A binder for this site on a bacterial VapC family toxin, from a type II toxin-antitoxin system, faced a mixed chemical problem. The largely helical surface combined leucine, isoleucine, proline and phenylalanine with charged arginine and aspartate side chains, which are costly to remove from water without a polar partner.

Target sequence: MNLLLDTHTLLWFLADSTKLTTAAKSVIEDPANKRWLSPISLLEIAIKIRIDKLRVAEPFDALFPSSLLMNKIELIPILPRHIAPLTALPMYHRDPFDRLIAATAQADDFVLVSADSAFDRYGLARIW

Starting 64-residue minibinder: QFDVEDDPNIMRAFAIIAESLDSEARRLMIEYLEAAVNDPDYFDDDEQELYDVAYGLKEYLKNN

The two are predicted to dock like this:
């Protein structure tokens, strides 16, 4: 499967957090699956660090991209097909960055690994 | 309101996003972000940080 991790799922995976479900951890760790991240998630992480909502063990530049490479997580290029549908996408997420993630998963048939059930309203395949 | 251009992590994330966009994707992203920041009902009063970052990314993509 081609898995798209949302921002929280990535952070919980890297921290080996108990907030990550057994189902989510199992599919992320399965070597038959491919793990993908939107570059938008790196922006969300930078924001959370700035506003003291997230502490990371290493500086942002030291943690990324090396933690992605070590865990075989690839960055998705943001393509016109991921952005163009956003004008017609229902406003189930008001966060413009979460809406980009939803549109990307729709366009390229990713399986989203996310605790956020709002993604189900777009008809996306989601594991949690 | 925080100043996004003084934050080295945010500016690095902007660069990574910009590098992931071809010229058509960049234009569409600018249009999408402009629609969001110009809609008075898009961001709630407690979402100033999201607004500032969306605005900052839009300006970054237009100028870089």
């Amino acid at each position: 499967m081609n898995l798209l991790l949302d921002t929280h799922t990535l952070l919980w995976f890297l921290a080996d957090s108990t907030k990550l479900t057994t189902a989510a951890k199992s599919v992320i760790e399965d070597p038959a699956n491919k793990r993908w991240l939107s570059p938008i998630s790196l922006l969300e992480i930078a924001i959370k660090i700035r506003i003291d909502k997230l502490r990371v063990a290493e500086p942002f530049d030291a943690l990324f991209p090396s933690s992605l490479l070590m865990n075989k997580i690839e960055l998705i290029p943001i393509l016109p097909r991921h952005i163009a549908p956003l004008t017609a996408l229902p406003m189930y997420h008001r966060d413009p960055f979460d809406r980009l993630i939803a549109a990307t998963a729709q366009a390229d048939d990713f399986v989203l690994v996310s605790a956020d059930s709002a993604f189900d309203r777009y008809g996306l395949a989601r594991i949690w | 309101q925080f100043d996004v251009e003084d934050d080295p992590n945010i500016m690095r994330a902007f660069a990574i996003i910009a590098e992931s966009l071809d010229s058509e994707a960049r234009r569409l992203m600018i249009e999408y972000l402009e629609a969001a920041v110009n809609d008075p009902d898009y961001f709630d009063d407690d979402e100033q940080e999201l607004y500032d970052v969306a605005y900052g990314l839009k300006e970054y993509l237009k100028n870089n």

All structures and changes in binding described here came from computation, and none from measurement. Each mutant of the binder was built on, and compared with, the best design up to that point, termed the working design.

The predicted effect of Asp3→Ser/Leu21→Trp/Leu57→Lys was strongly unfavorable for binding. Trp21, in the loop after helix 1, still lay against target Ile78, while positions 3 and 57 had marginal contacts at most. The binder shifted, however, separating its Ile17 from target Ile40 and its Leu28 from target Pro80. The bulky indole or the new charge in helix 3 may have disturbed the fit, but their effects could not be separated.

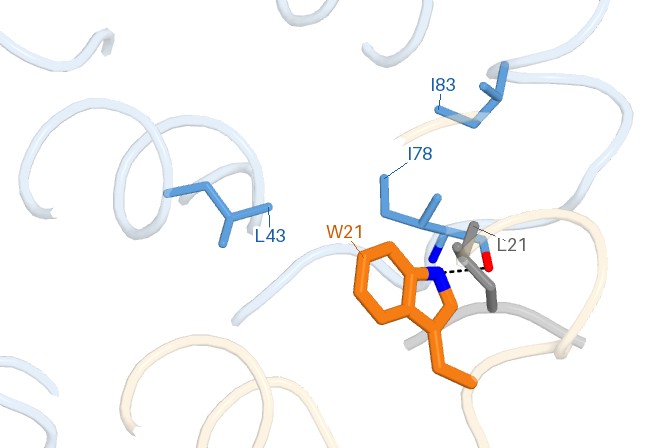
Leu21→Trp is shown with target Leu43, Ile78 and Ile83, with the old side chain gray, the new one orange and target residues blue. Throughout, dashed lines are the polar contacts of just the one model drawn; some don't hold up in repeat predictions, and the text doesn't count them.

Against the target, the Ile16→Tyr/Tyr42→Val/Leu57→Ile form was predicted to perform on a par with the working design, and it was not kept. Tyr16 in helix 1 reached target Leu75 as well as Leu42. In the loop after helix 2, Val42 retained target Pro96 but gave up packing against target Met91 and Arg94, along with hydrogen bonding to the latter. Ile57 remained peripheral. The gains and losses may have offset each other.

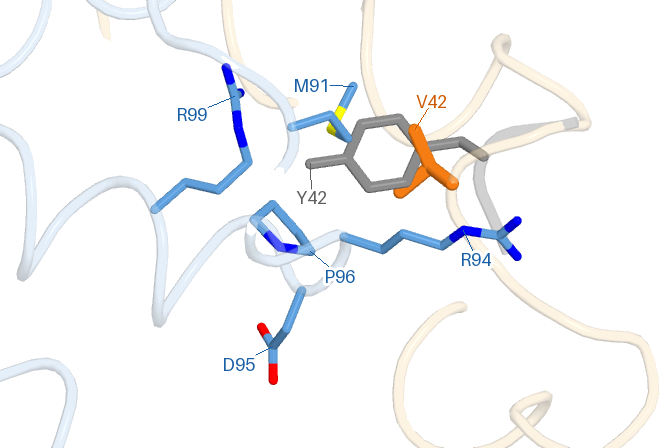
Tyr42→Val is shown with target Met91, Arg94 and Pro96.

Asp3→Glu/Ala25→Asn/Tyr42→His was examined next, and the prediction was reduced binding. Asn25 in helix 2 added a hydrogen bond to the backbone of target Ile78, but neighboring binder Glu24 left target Pro80. His42 lost the tyrosine's packing against target Arg94 and Pro96 while reaching target Arg99, and position 3 still only grazed target Arg50. The new contacts apparently did not repay the disruption.

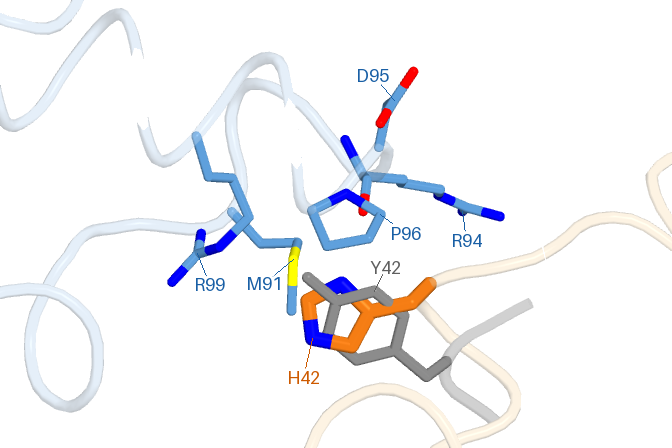
Tyr42→His is shown with target Met91, Arg94, Pro96 and Arg99.

For Phe2→Leu/Ile17→Val/Phe43→Ala, the computed effect was neutral for binding, so the starting sequence remained the working design. Leu2 took over the phenylalanine's contact with target Arg50. The shorter Val17 in helix 1 kept target Pro39 and Ile40 but no longer reached target Leu43, and loop residue Ala43 lost target Pro96. Neither lost contact appeared essential in this combination.

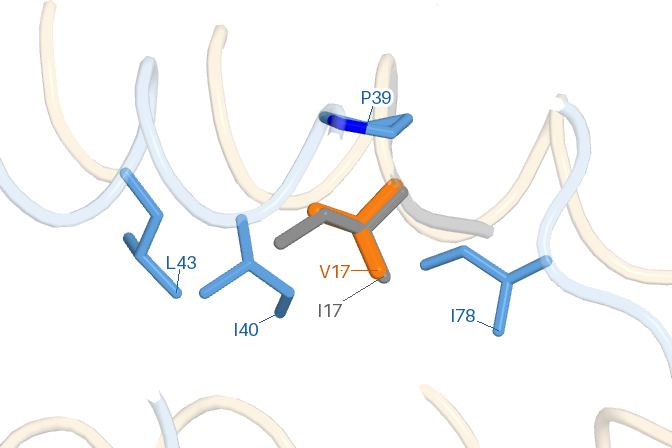
Ile17→Val is shown with target Pro39, Ile40 and Leu43.

The Phe14→Tyr/Leu21→Met/Tyr32→Trp form was predicted to perform better than the working design and replaced it. Tyr14 stayed on target Leu43, and Met21 on target Ile78. In helix 2, Trp32 kept target Leu86 and Pro96 but lost the tyrosine's contact with target Leu100 and its hydrogen bonds to target Arg99 and the Pro96 backbone. A broader ring or a flexible methionine may have fitted the nonpolar surface more closely, although the contacts alone did not explain the gain.

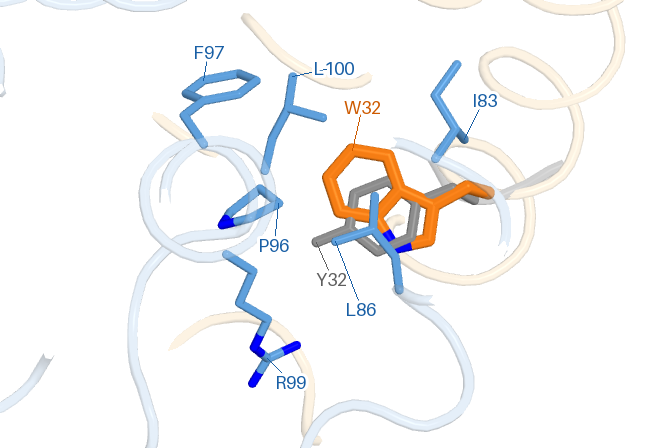
Tyr32→Trp is shown with target Leu86, Pro96, Arg99 and Leu100.

When Asp41→Tyr was examined, the prediction was essentially unchanged binding. This loop position had no persistent target contact in the working design, and the tyrosine made none either, which probably explained why exchanging a charge for a ring mattered so little. Asp41 was retained.

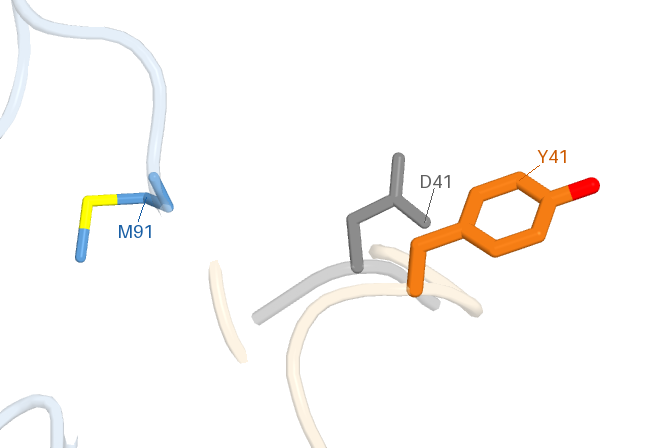
Asp41→Tyr is shown with target Met91.

The modelled effect of Ala25→Arg was strongly unfavorable for binding. The alanine had rested against target Leu79 and Pro80, whereas the arginine lay against target Ile78 and Leu79. The main-chain hydrogen bond between binder Ser20 and target Ile78 disappeared, as did the contact of binder Glu24 with target Pro80. This single mutation suggested that the start of helix 2 approached the target too closely to accommodate a long, charged side chain.

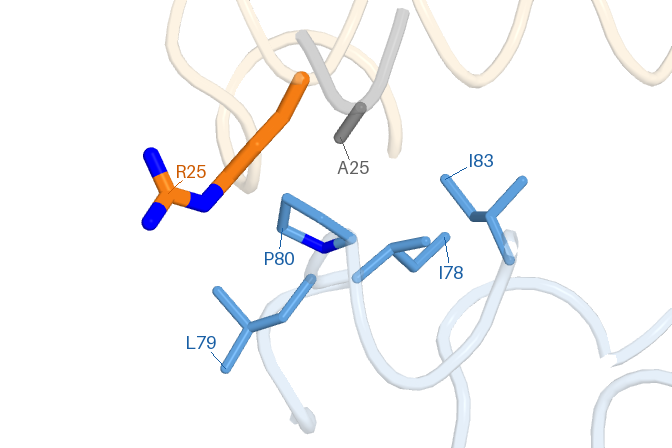
Ala25→Arg is shown with target Ile78, Leu79 and Pro80.

Against the target, the Phe2→Gln form was predicted to outperform the working design, and it was carried forward. Packing of the ring against target Arg50 gave way to a hydrogen bond from the backbone of residue 2 to that arginine. Binder Ile10 also gained target Ile47, while binder Val53 lost target Phe97. Because the new bond used the main chain, the benefit may have come from repositioning the N-terminal loop more than from the glutamine amide itself.

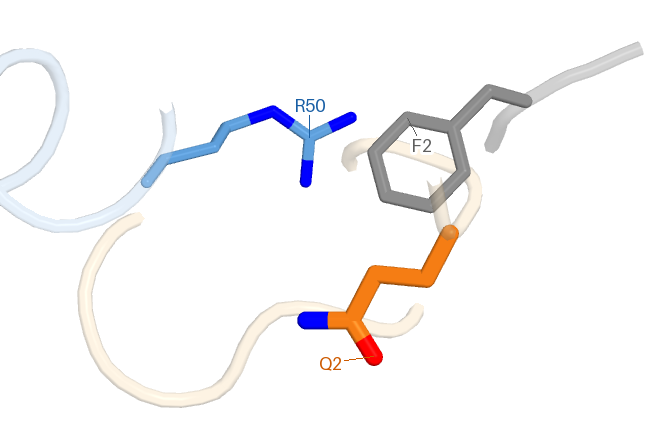
Phe2→Gln is shown with target Arg50, with the old binder laid onto the new pose.

For Gln1→Pro/Glu49→Val/Leu57→Tyr, the prediction was greatly reduced binding. Glu49 in helix 3 had formed a salt bridge with target Arg50 and rested on target Ile51, whereas Val49 merely brushed target Ile47. Pro1 and Tyr57 made no lasting contact, and the backbone bond from binder Gln2 to target Arg50 was lost. Depriving that arginine of polar partners was a plausible cause, though no mutation was isolated.

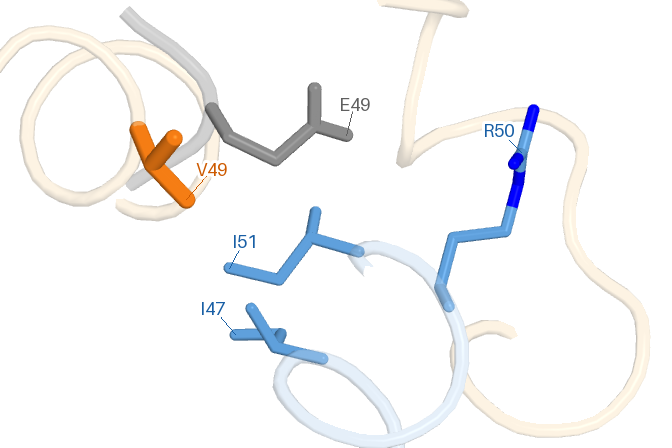
Glu49→Val is shown with target Ile47, Arg50 and Ile51.

The computed effect of Met21→Lys/Glu24→Gln/Leu57→Phe was unfavorable for binding. Lys21 abandoned the methionine's contact with target Ile78, and binder Ser20 lost its main-chain bond to the same residue. Gln24 stayed on target Pro80, while Phe57 had no steady target partner. A charged lysine was probably a poor match for the nonpolar isoleucine, although the other mutations could have contributed.

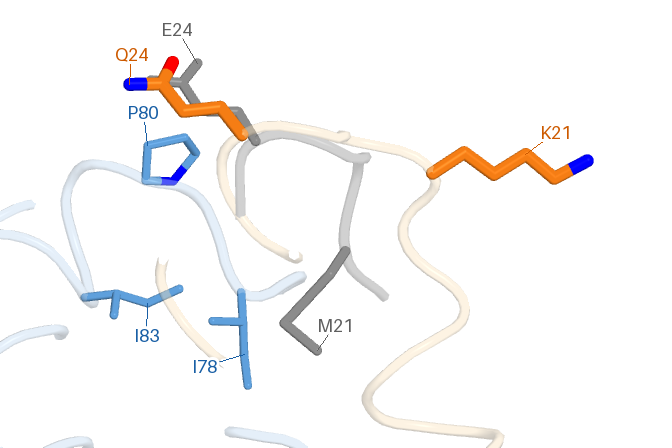
Met21→Lys/Glu24→Gln is shown with target Ile78, Pro80 and Ile83.

The Ile17→Val/Ala36→Leu/Ala54→Leu form performed better than the working design in the predictions and was adopted. In helix 3, Ala54 had scarcely reached target Phe97, but Leu54 settled against both Pro96 and Phe97 of the target. Leu36 in helix 2 just approached that proline, Val17 again relinquished target Leu43, and binder Glu47 gained a salt bridge with target Arg94. Fuller hydrophobic coverage by Leu54 was a reasonable explanation, but the gain belonged to the set as a whole.

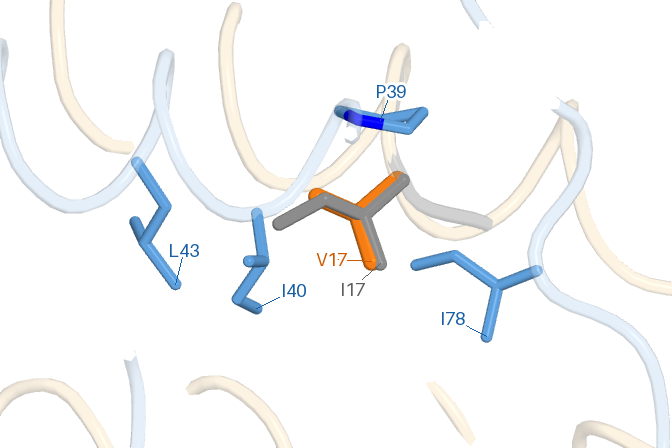
Ile17→Val is shown with target Pro39, Ile40, Leu43 and Ile78.

Val53→Ala was then examined and was predicted to reduce binding. The valine in helix 3 had spanned target Leu43 and Ile47, whereas alanine reached only the isoleucine. Binder Arg12 also exchanged packing against target Phe60 for a hydrogen bond to the backbone of target Phe64. The valine's branched side chain probably supplied useful cover for this aliphatic patch.

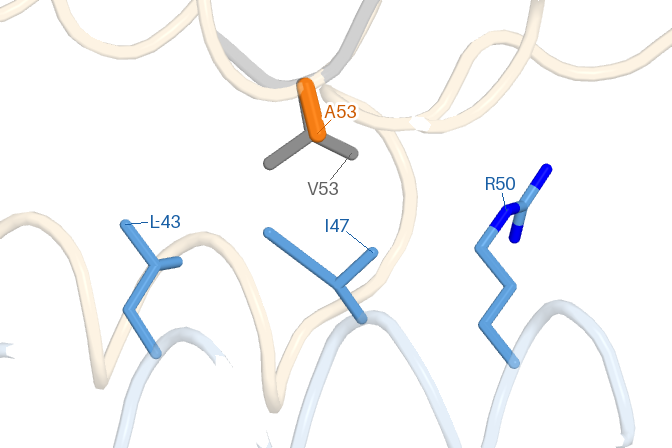
Val53→Ala is shown with target Leu43, Ile47 and Arg50.

For Glu49→Asp, the predicted effect was neutral for binding, and the glutamate was kept. The aspartate preserved both the salt bridge with target Arg50 and the contact with target Ile51, suggesting that the carboxylate mattered more than the length of the chain carrying it.

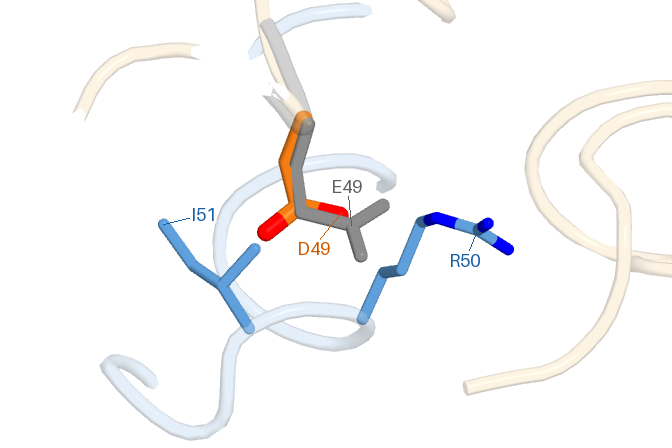
Glu49→Asp is shown with target Arg50 and Ile51.

Against the target, the Gln2→Met/Tyr14→Gln/Leu54→Arg form was predicted to perform far worse than the working design. Met2 preserved the backbone bond to target Arg50, and Gln14 still met target Leu43. Arg54 kept target Pro96 but lost target Phe97, and the salt bridge from binder Glu49 to target Arg50 broke. Placing polar groups against nonpolar surface at positions 14 and 54 may have carried a desolvation cost.

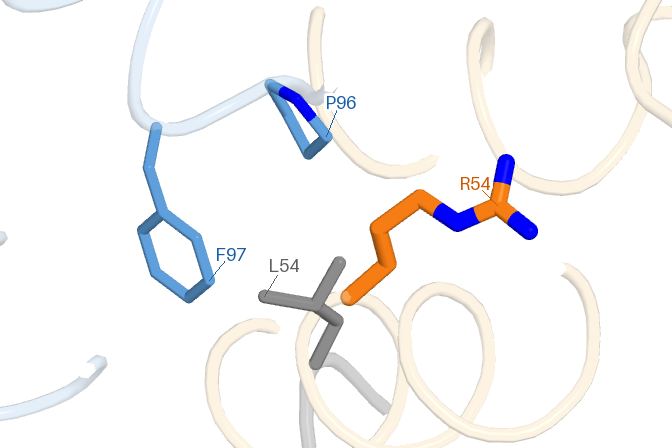
Leu54→Arg is shown with target Pro96 and Phe97.

When Asp41→Gln/Phe43→Tyr/Leu54→Phe was examined, the prediction was weaker binding. Loop positions 41 and 43 stayed at the fringe of the interface, and Phe54 contacted target Pro96 and Phe97 as the leucine had. Binder Leu36 gained firmer contact with that proline, while binder Tyr42 lost its hydrogen bond to the backbone of target Arg94. These modest changes did not clearly account for the decline.

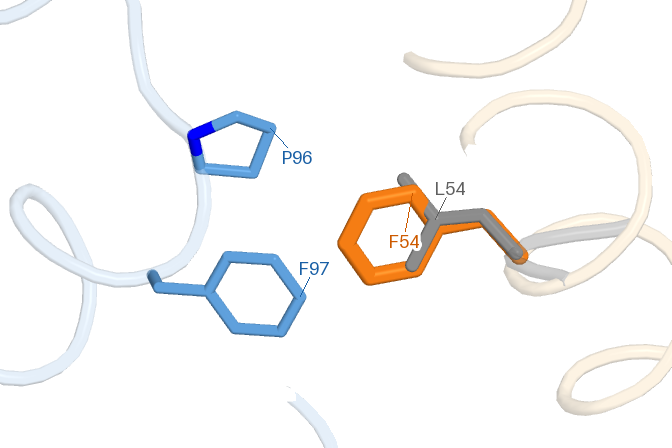
Leu54→Phe is shown with target Pro96 and Phe97.

The modelled effect of Ala25→Ile was strongly unfavorable for binding. Isoleucine kept target Leu79 and Pro80 and added target Ile78, yet binder Glu24 again came away from the proline. Asparagine, arginine and isoleucine at position 25 all accompanied this loss despite their different chemistry, which pointed to size as the likely problem.

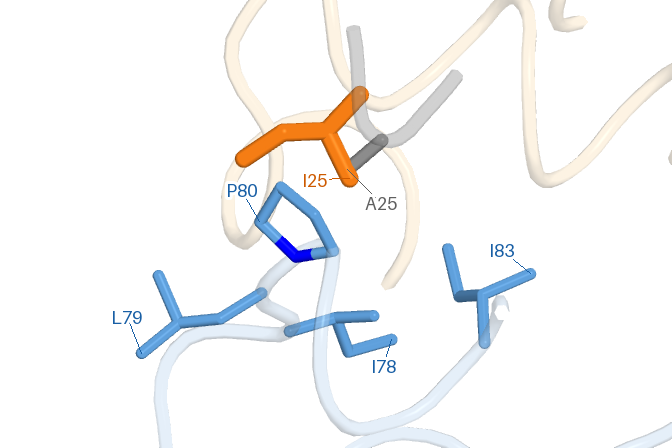
Ala25→Ile is shown with target Ile78, Leu79 and Pro80.

The Asn9→Asp/Tyr14→Glu/Glu24→Lys form was predicted to perform worse than the working design. Asp9 in helix 1 stayed on target Phe60 but brought a negative charge close to target Asp61. Glu14 largely lost the tyrosine's contact with target Leu43, whereas Lys24 remained on target Pro80. The salt bridge from binder Glu49 to target Arg50 also disappeared. Charge repulsion and poorer nonpolar coverage may both have contributed.

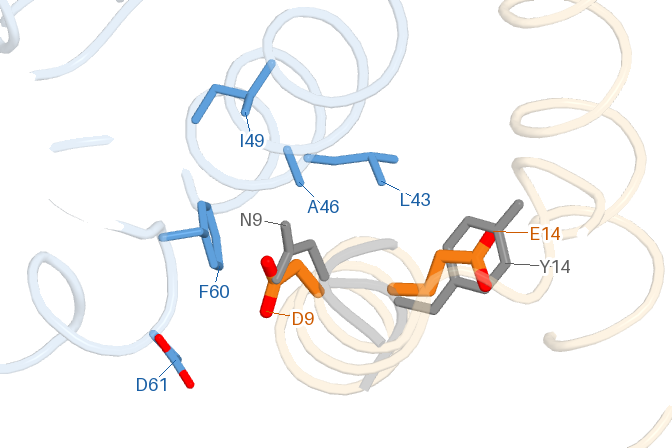
Asn9→Asp/Tyr14→Glu is shown with target Leu43, Phe60 and Asp61.

The best design overall carried Phe2→Gln/Phe14→Tyr/Ile17→Val/Leu21→Met/Tyr32→Trp/Ala36→Leu/Ala54→Leu. It was predicted to bind far better than the starting design, and its interface was modelled with confidence.

Final sequence: QQDVEDDPNIMRAYAIVAESMDSEARRLMIEWLEALVNDPDYFDDDEQELYDVLYGLKEYLKNN

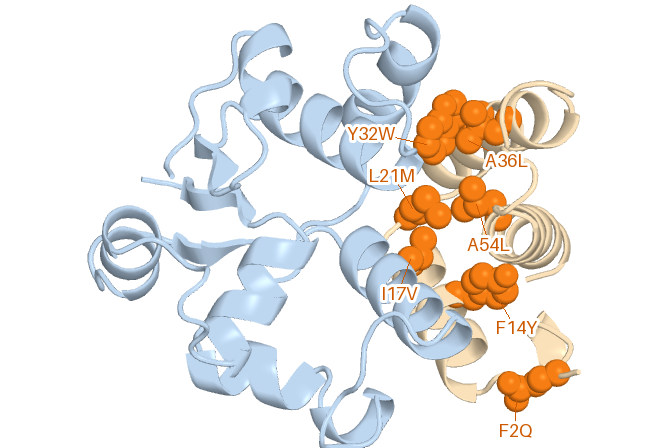
The whole final complex is shown with the target pale blue, the binder pale orange and the side chains that differ from the start as orange spheres.

Taken together, the predictions favored a broad nonpolar face with polar partners for the target's arginines. Binder Ile10, Ala13, Tyr14, Ile16, Val17 and Val53 covered the target helix running from Pro39 through Ile47. Binder Met21 lay on target Ile78 beside the main-chain bond made by binder Ser20, and a small Ala25 sat against target Leu79 and Pro80. Binder Leu28 and Met29 covered target Ile83, while aromatic Trp32 and aliphatic Leu54 together covered target Leu86, Pro96 and Phe97. Target Arg50 was met by the backbone of binder residue 2, by Asp7 and by either acid at position 49, and target Arg94 by binder Tyr42, Asp44 and Glu47.

Single mutations gave the clearest guidance: the predictions favored glutamine over phenylalanine at binder position 2, and disfavored enlarging Ala25 or trimming Val53. With less certainty, because the mutations came in groups, they also disfavored charged side chains at binder positions 14, 21 and 54, aromatic bulk at 21 and 54, removal of the acid at 49, and an acid at position 9 beside target Asp61.